Interface mutations in a nanobody against a Xylanibacter muris DUF4982 protein

The nanobody was modelled over a surface of β-strands and adjoining loops on the DUF4982 domain-containing protein of Xylanibacter muris. All structures and effects were computed, with each verdict resting on a predicted interface score and none on experiment.

Target sequence: MPEAGKGKKTPMLHLCSKRFKERIHPETEVKAYTTCKEATLFVNGKKISTQKADSMHRVTWNITLRKGSNSIRVTANGGLQEETLWVLK

Starting nanobody: QVKLEESGGGSVQTGGSLRLTCAASGRTSSVEGYGWFRQAPGKEREFVSGIGSDGYPLGYADSVKGRFTISRDNAKNTVDLQMNSLKPEDTAIYYCAAMRGPGKLRRPESWDYWGQGTQVTVSS

The two are predicted to dock like this:
Amino acid sequence: MPEAGKGKKTPMLHLCSKRFKERIHPETEVKAYTTCKEATLFVNGKKISTQKADSMHRVTWNITLRKGSNSIRVTANGGLQEETLWVLK
Amino acid sequence: QVKLEESGGGSVQTGGSLRLTCAASGRTSSVEGYGWFRQAPGKEREFVSGIGSDGYPLGYADSVKGRFTISRDNAKNTVDLQMNSLKPEDTAIYYCAAMRGPGKLRRPESWDYWGQGTQVTVSS
Repeated sequence: MPEAGKGKKTPMLHLCSKRFKERIHPETEVKAYTTCKEATLFVNGKKISTQKADSMHRVTWNITLRKGSNSIRVTANGGLQEETLWVLK
Repeated sequence: QVKLEESGGGSVQTGGSLRLTCAASGRTSSVEGYGWFRQAPGKEREFVSGIGSDGYPLGYADSVKGRFTISRDNAKNTVDLQMNSLKPEDTAIYYCAAMRGPGKLRRPESWDYWGQGTQVTVSS
């Protein structure tokens, strides 16, 4: 049982990767983890929504991908962002 | 084995324009995305813009939005970056990069192939 002092935590934002099989269906989930209160999703440059992180620091969105290339961008406070390429075949 | 060759770099005054071209050759059928990165002296390599192999633009760094346009010519197998309204802050070595599969656009380590870079210098 370690004794833990209270300290300031480093802000983080992580956009989860998609498994190969999950990229063959247009309807899909975007999942991110963040220590921030909320995160905002952009798909192909369009803002989808801002969602609050749950008690496990998780944020999820349900989206429909375009066939072909998609950019998935998640942002949070403090200039945090991740952006990834997802290809729907 | 994908080879990327940049061209079009050079010197220009503030407010000028340059067009960079990346010619891709080799096993390009495996490439899912192309992009441009830049590296200014003393700074880390940063994402500028990306485009899918299908020609769909994937995004721009905030600092270049509205000034830079990425495009792809399927017939020539090239990716261009049109840079307008250039500022001294755009001075950097510009690198073309290619990504074989899904990956983090803004992380250089997600990109599998790189060109040699071309210098862009913007004077006051």

Residues were numbered sequentially along each chain, without an antibody numbering scheme. Initially, CDR3 made backbone hydrogen bonds to the target strand at E83 and L85, CDR2 covered target R66, S69 and S71, and CDR1 reached target V87 and K89. Each candidate was a mutant of the best nanobody so far, called the parent sequence, and was compared with it.

L58Y+M99V was predicted to weaken binding severely, leaving no reliable pose. In CDR2, L58 had rested against target S69, S71 and L85, while M99 in CDR3 also touched target L85. A bulky ring or a shortened side chain may have spoiled this packing, but their effects could not be separated.

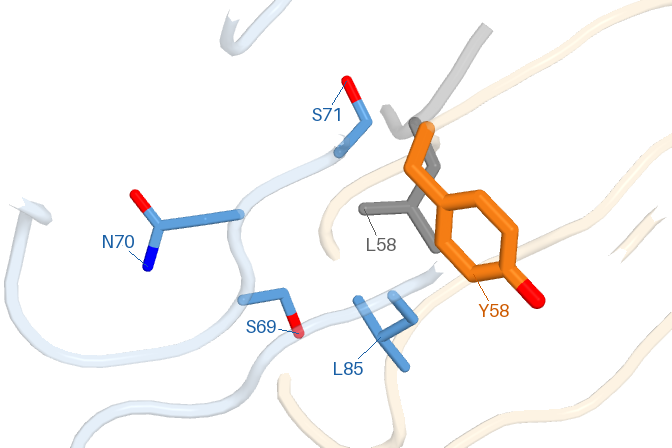
L58Y beside target S69, N70, S71 and L85, with the old side chain gray, the new one orange and target residues blue. In every panel, a dashed line is a polar contact in that particular model; some don't hold up in repeat predictions, and the text doesn't count them.

D54E was far inferior by the score, and its placement was uncertain. D54 in CDR2 had formed a salt bridge with target R66 and hydrogen bonds with target S69. Glutamate kept the charge, suggesting that the exact reach of the carboxylate mattered.

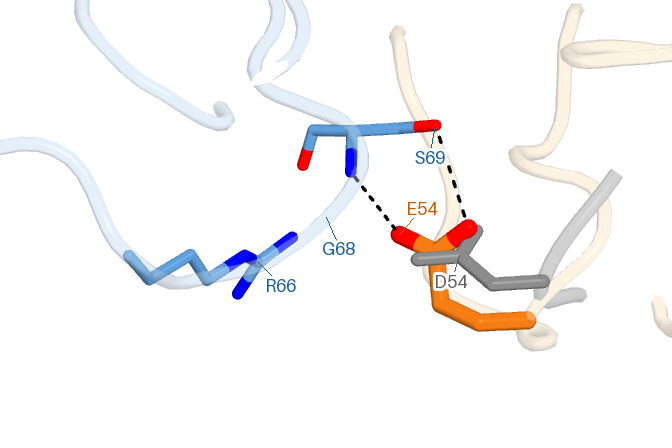
D54E with target R66, G68 and S69.

G101V+R106H, both in CDR3, was predicted to be strongly deleterious and gave no dependable complex. G101 had only grazed target L85, whereas R106 had lain against target Q81 and formed a salt bridge with target E83. The shorter, mostly neutral histidine would replace that bridge poorly, although valine may also have contributed.

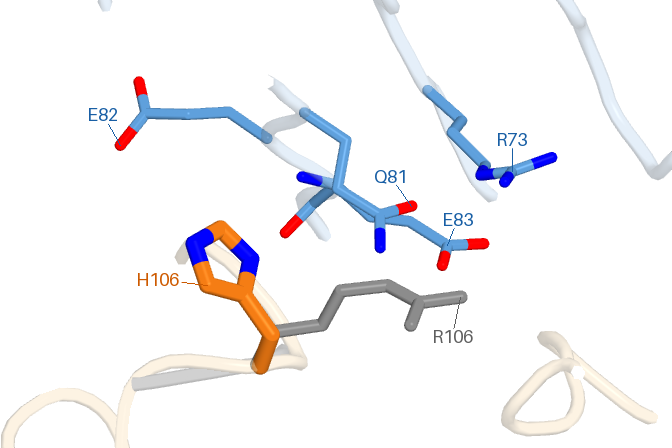
R106H overlaid on the parent pose, with target R73, Q81, E82 and E83.

G52T+G59S was predicted to impair binding greatly, with no well-defined docking. These CDR2 glycines had made marginal contact with target S69 and E83, respectively. Either new side chain might have crowded the interface or altered the loop.

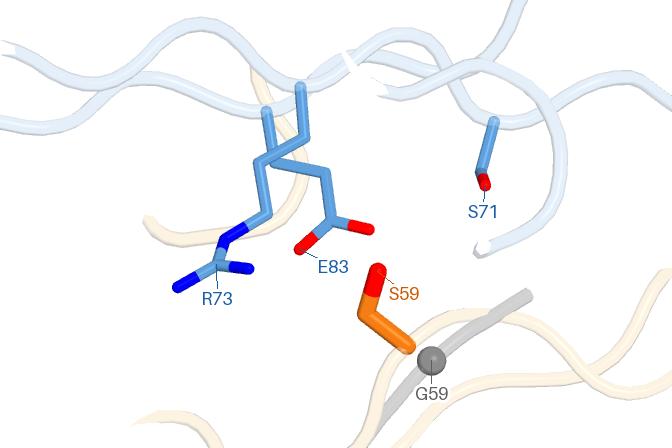
G59S overlaid on the parent pose, with target S71, R73 and E83.

L105D scored as far inferior, and the nanobody could not be placed reliably. L105 in CDR3 had packed against target E83, T84 and L85 while pairing with the backbone of target E83. Aspartate probably removed nonpolar packing and put a negative charge beside that glutamate.

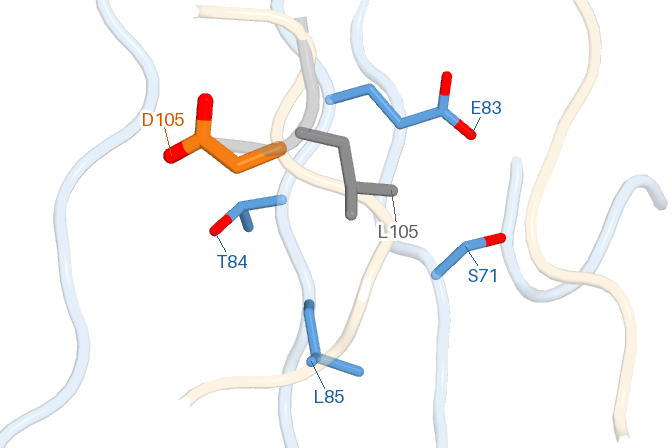
L105D overlaid on the parent pose, with target S71, E83, T84 and L85.

G103R was predicted to be neutral and was not retained. This CDR3 position exchanged a backbone hydrogen bond with target L85 for one with target T84, and binder P102 gained contact with target K18. The arginine side chain found no partner, so the position appeared to act mainly through its backbone.

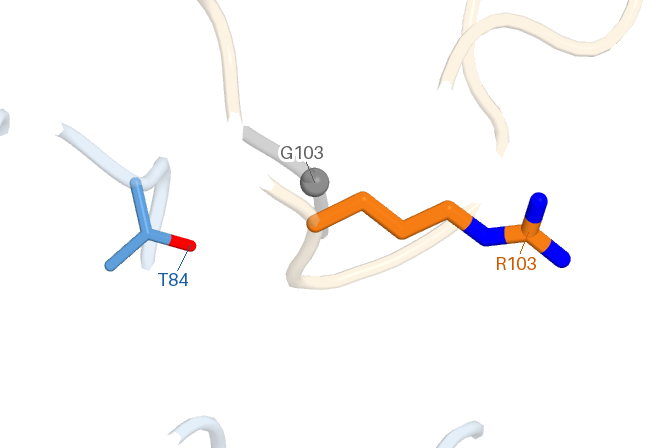
G103R with target T84.

For G59L+L105V, binding was predicted to weaken sharply, and no trustworthy pose emerged. Leucine might have been too large near target E83, or valine too short to preserve the packing of L105 along the strand. Neither mutation was tested alone.

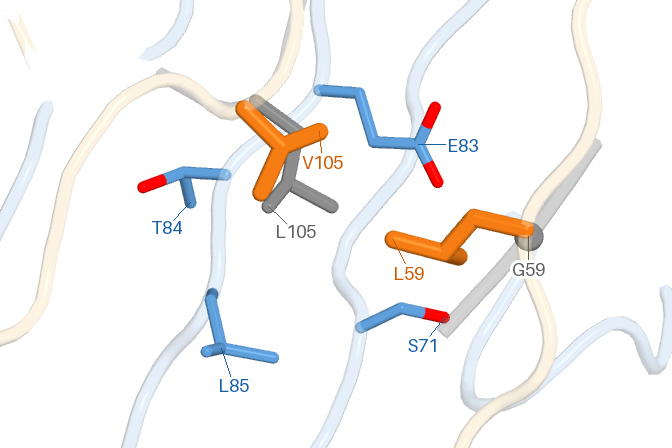
L105V and G59L with target S71, E83, T84 and L85.

L58M was predicted to be highly deleterious, leaving the binding mode unresolved. Methionine kept the nonpolar character, so the branched shape of leucine probably suited the patch formed by target S69, S71 and L85.

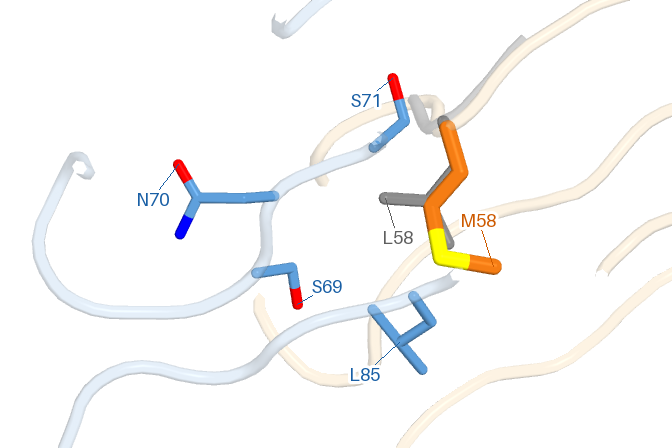
L58M overlaid on the parent pose, with target S69, N70, S71 and L85.

K104T was predicted to impair binding severely and lacked a credible pose. K104 in CDR3 had hydrogen-bonded to the backbone of target L15 and formed a salt bridge with target E82. Threonine was probably too short to reach across these residues.

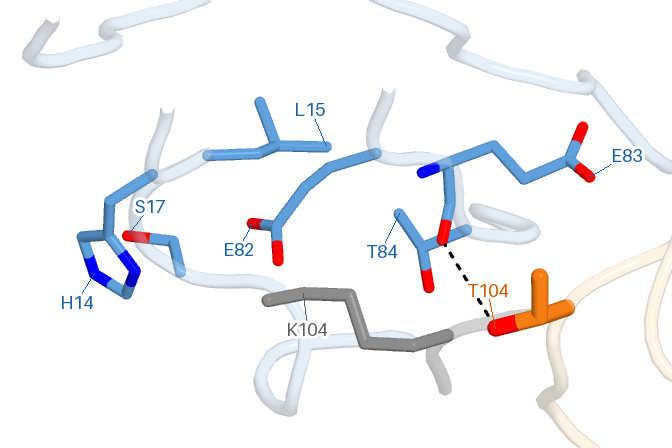
K104T with target H14, L15, S17, E82, E83 and T84.

G33S in CDR1 was inferior by the score. Glycine had brushed target L85, and serine also brushed target S69, but the nanobody shifted. Binder E32 gained a hydrogen bond to target S69, while binder D54 lost its bonds there and binder M99 left target L85. Even a small side chain seemed to displace useful contacts.

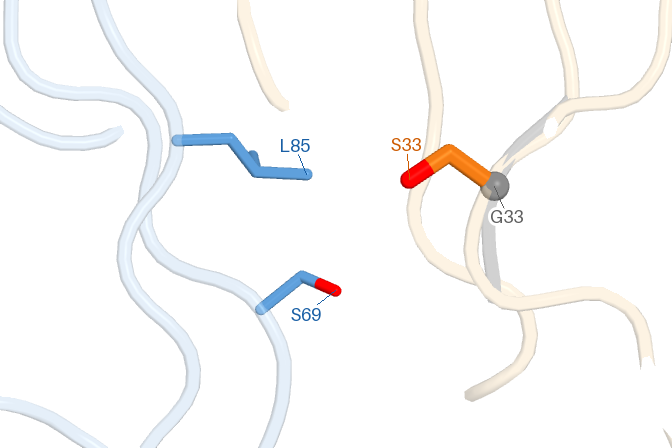
G33S with target S69 and L85, the parent overlaid on the new pose.

With D54G, predicted binding weakened drastically and no pose was convincing. Glycine removed the carboxylate that had engaged target R66 and S69. Together with D54E, this suggested a need for both the charge and the length of aspartate.

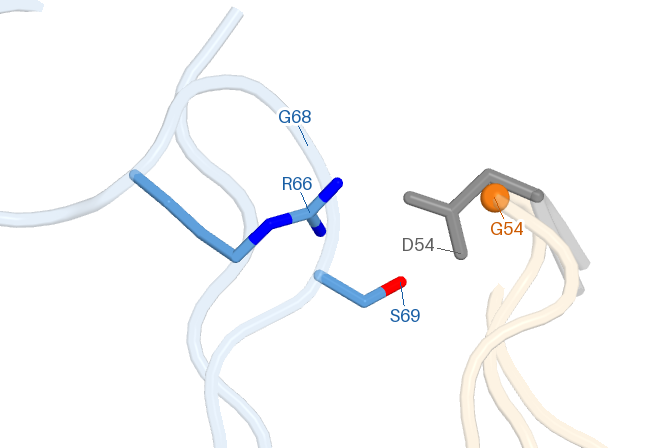
D54G overlaid on the parent pose, with target R66, G68 and S69.

R107Y in CDR3 was predicted to be deleterious. The salt bridge to target E82 gave way to a glancing contact, and packing was lost between binder L105 and target L85 and between binder R106 and target E83. The charge pair may have steadied this stretch of the loop.

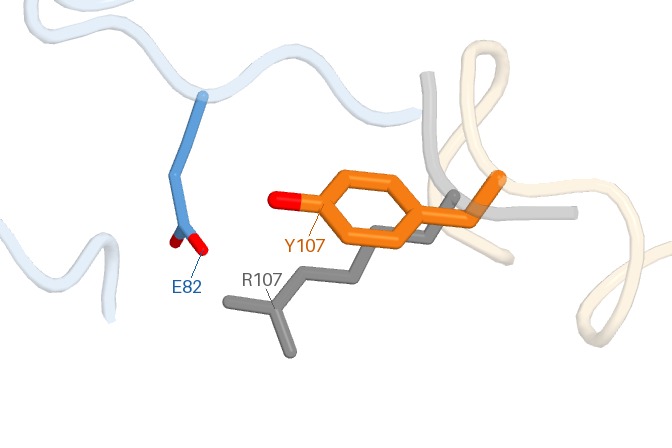
R107Y with target E82.

R106M was far inferior by the score, without a reliable docked structure. Methionine removed a positive charge close to target R73, but also the salt bridge to target E83. The bridge apparently outweighed any repulsion, consistent with the earlier histidine candidate.

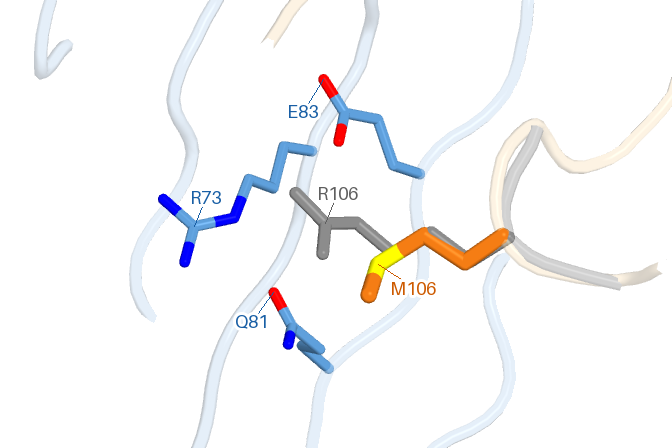
R106M overlaid on the parent pose, with target R73, Q81 and E83.

G101K was predicted to improve binding and became the parent sequence. Glycine had grazed target L85, and lysine made no persistent target contact. However, binder P102 now packed against target L85 and V87 and binder L58 reached target N70, while binder E32 left target V87. Any benefit was probably indirect, perhaps through the shape of CDR3.

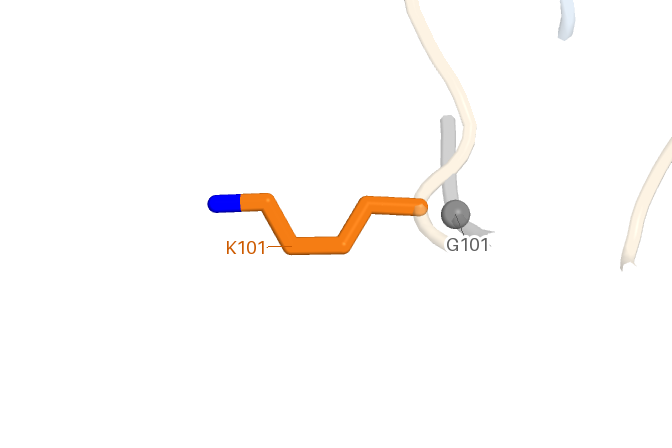
G101K, with no target residue close enough to be drawn.

G59A+L105M, added to G101K, was predicted to strengthen binding, and both mutations were carried forward. Alanine turned a marginal contact with target E83 into packing. Methionine kept the backbone bond and strand contacts of leucine and extended to target S71. Both plausibly filled spare room, but neither could be credited alone.

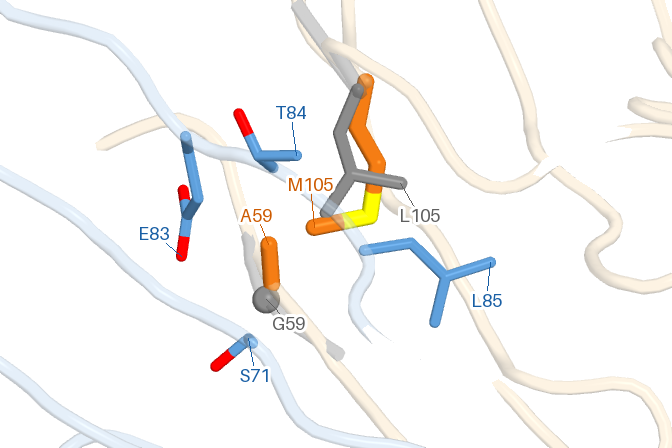
L105M and G59A with target S71, E83, T84 and L85.

K104Y was superior by the score and was retained. In this parent, lysine had contacted only target E82, through packing and a salt bridge. Tyrosine gave up the bridge but hydrogen-bonded to the backbone of target L15 and lay against target L15, S17, E82 and T84. Binder G103 gained a backbone hydrogen bond to target T84, although binder A59 lost its packing on target E83. Set beside K104T, this suggested that reach and coverage mattered more here than charge.

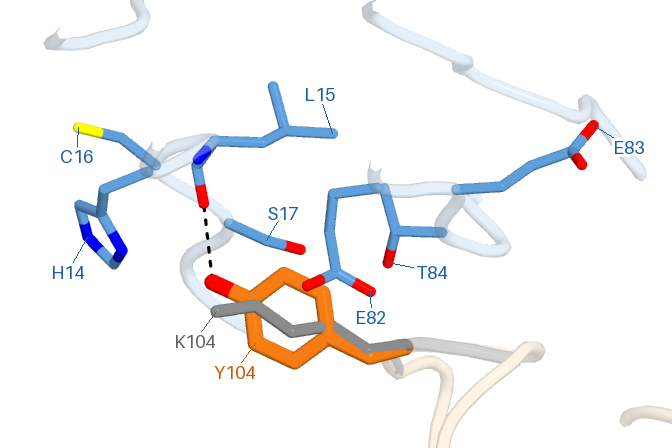
K104Y with target H14, L15, C16, S17, E82, E83 and T84.

The best design was G59A+G101K+K104Y+L105M, which was far superior to the start by the score and had a confidently predicted interface. In this model, binder K101 also touched target R19, and framework residue D62 formed a salt bridge with target R73.

Final nanobody: QVKLEESGGGSVQTGGSLRLTCAASGRTSSVEGYGWFRQAPGKEREFVSGIGSDGYPLAYADSVKGRFTISRDNAKNTVDLQMNSLKPEDTAIYYCAAMRKPGYMRRPESWDYWGQGTQVTVSS

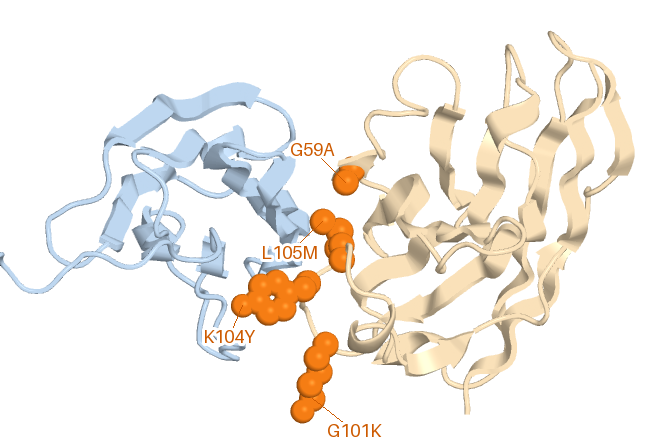
The final complex, with the target pale blue, the nanobody pale orange and the side chains that differ from the start as orange spheres.

Overall, the predictions favored a CDR3 that ran along the target strand from E82 to L85, with backbone hydrogen bonds from binder positions 103 and 105. They favored a long nonpolar side chain at 105 and a large one able to hydrogen-bond at 104, where tyrosine did best. Arginines at 106 and 107 complemented target E83 and E82, and lysine at 101 appeared to help indirectly. In CDR2, the preferred residues were aspartate at 54, facing target R66 and S69, and leucine at 58, against target S69, S71 and L85.

The predictions argued against short side chains at binder 104 and 105, particularly an acidic one at 105, and against removing either arginine or adding a side chain at 33. Position 59 accepted alanine, while larger residues appeared only in unfavorable pairs. At 54 and 58, even the conservative mutations D54E and L58M were predicted to impair binding severely.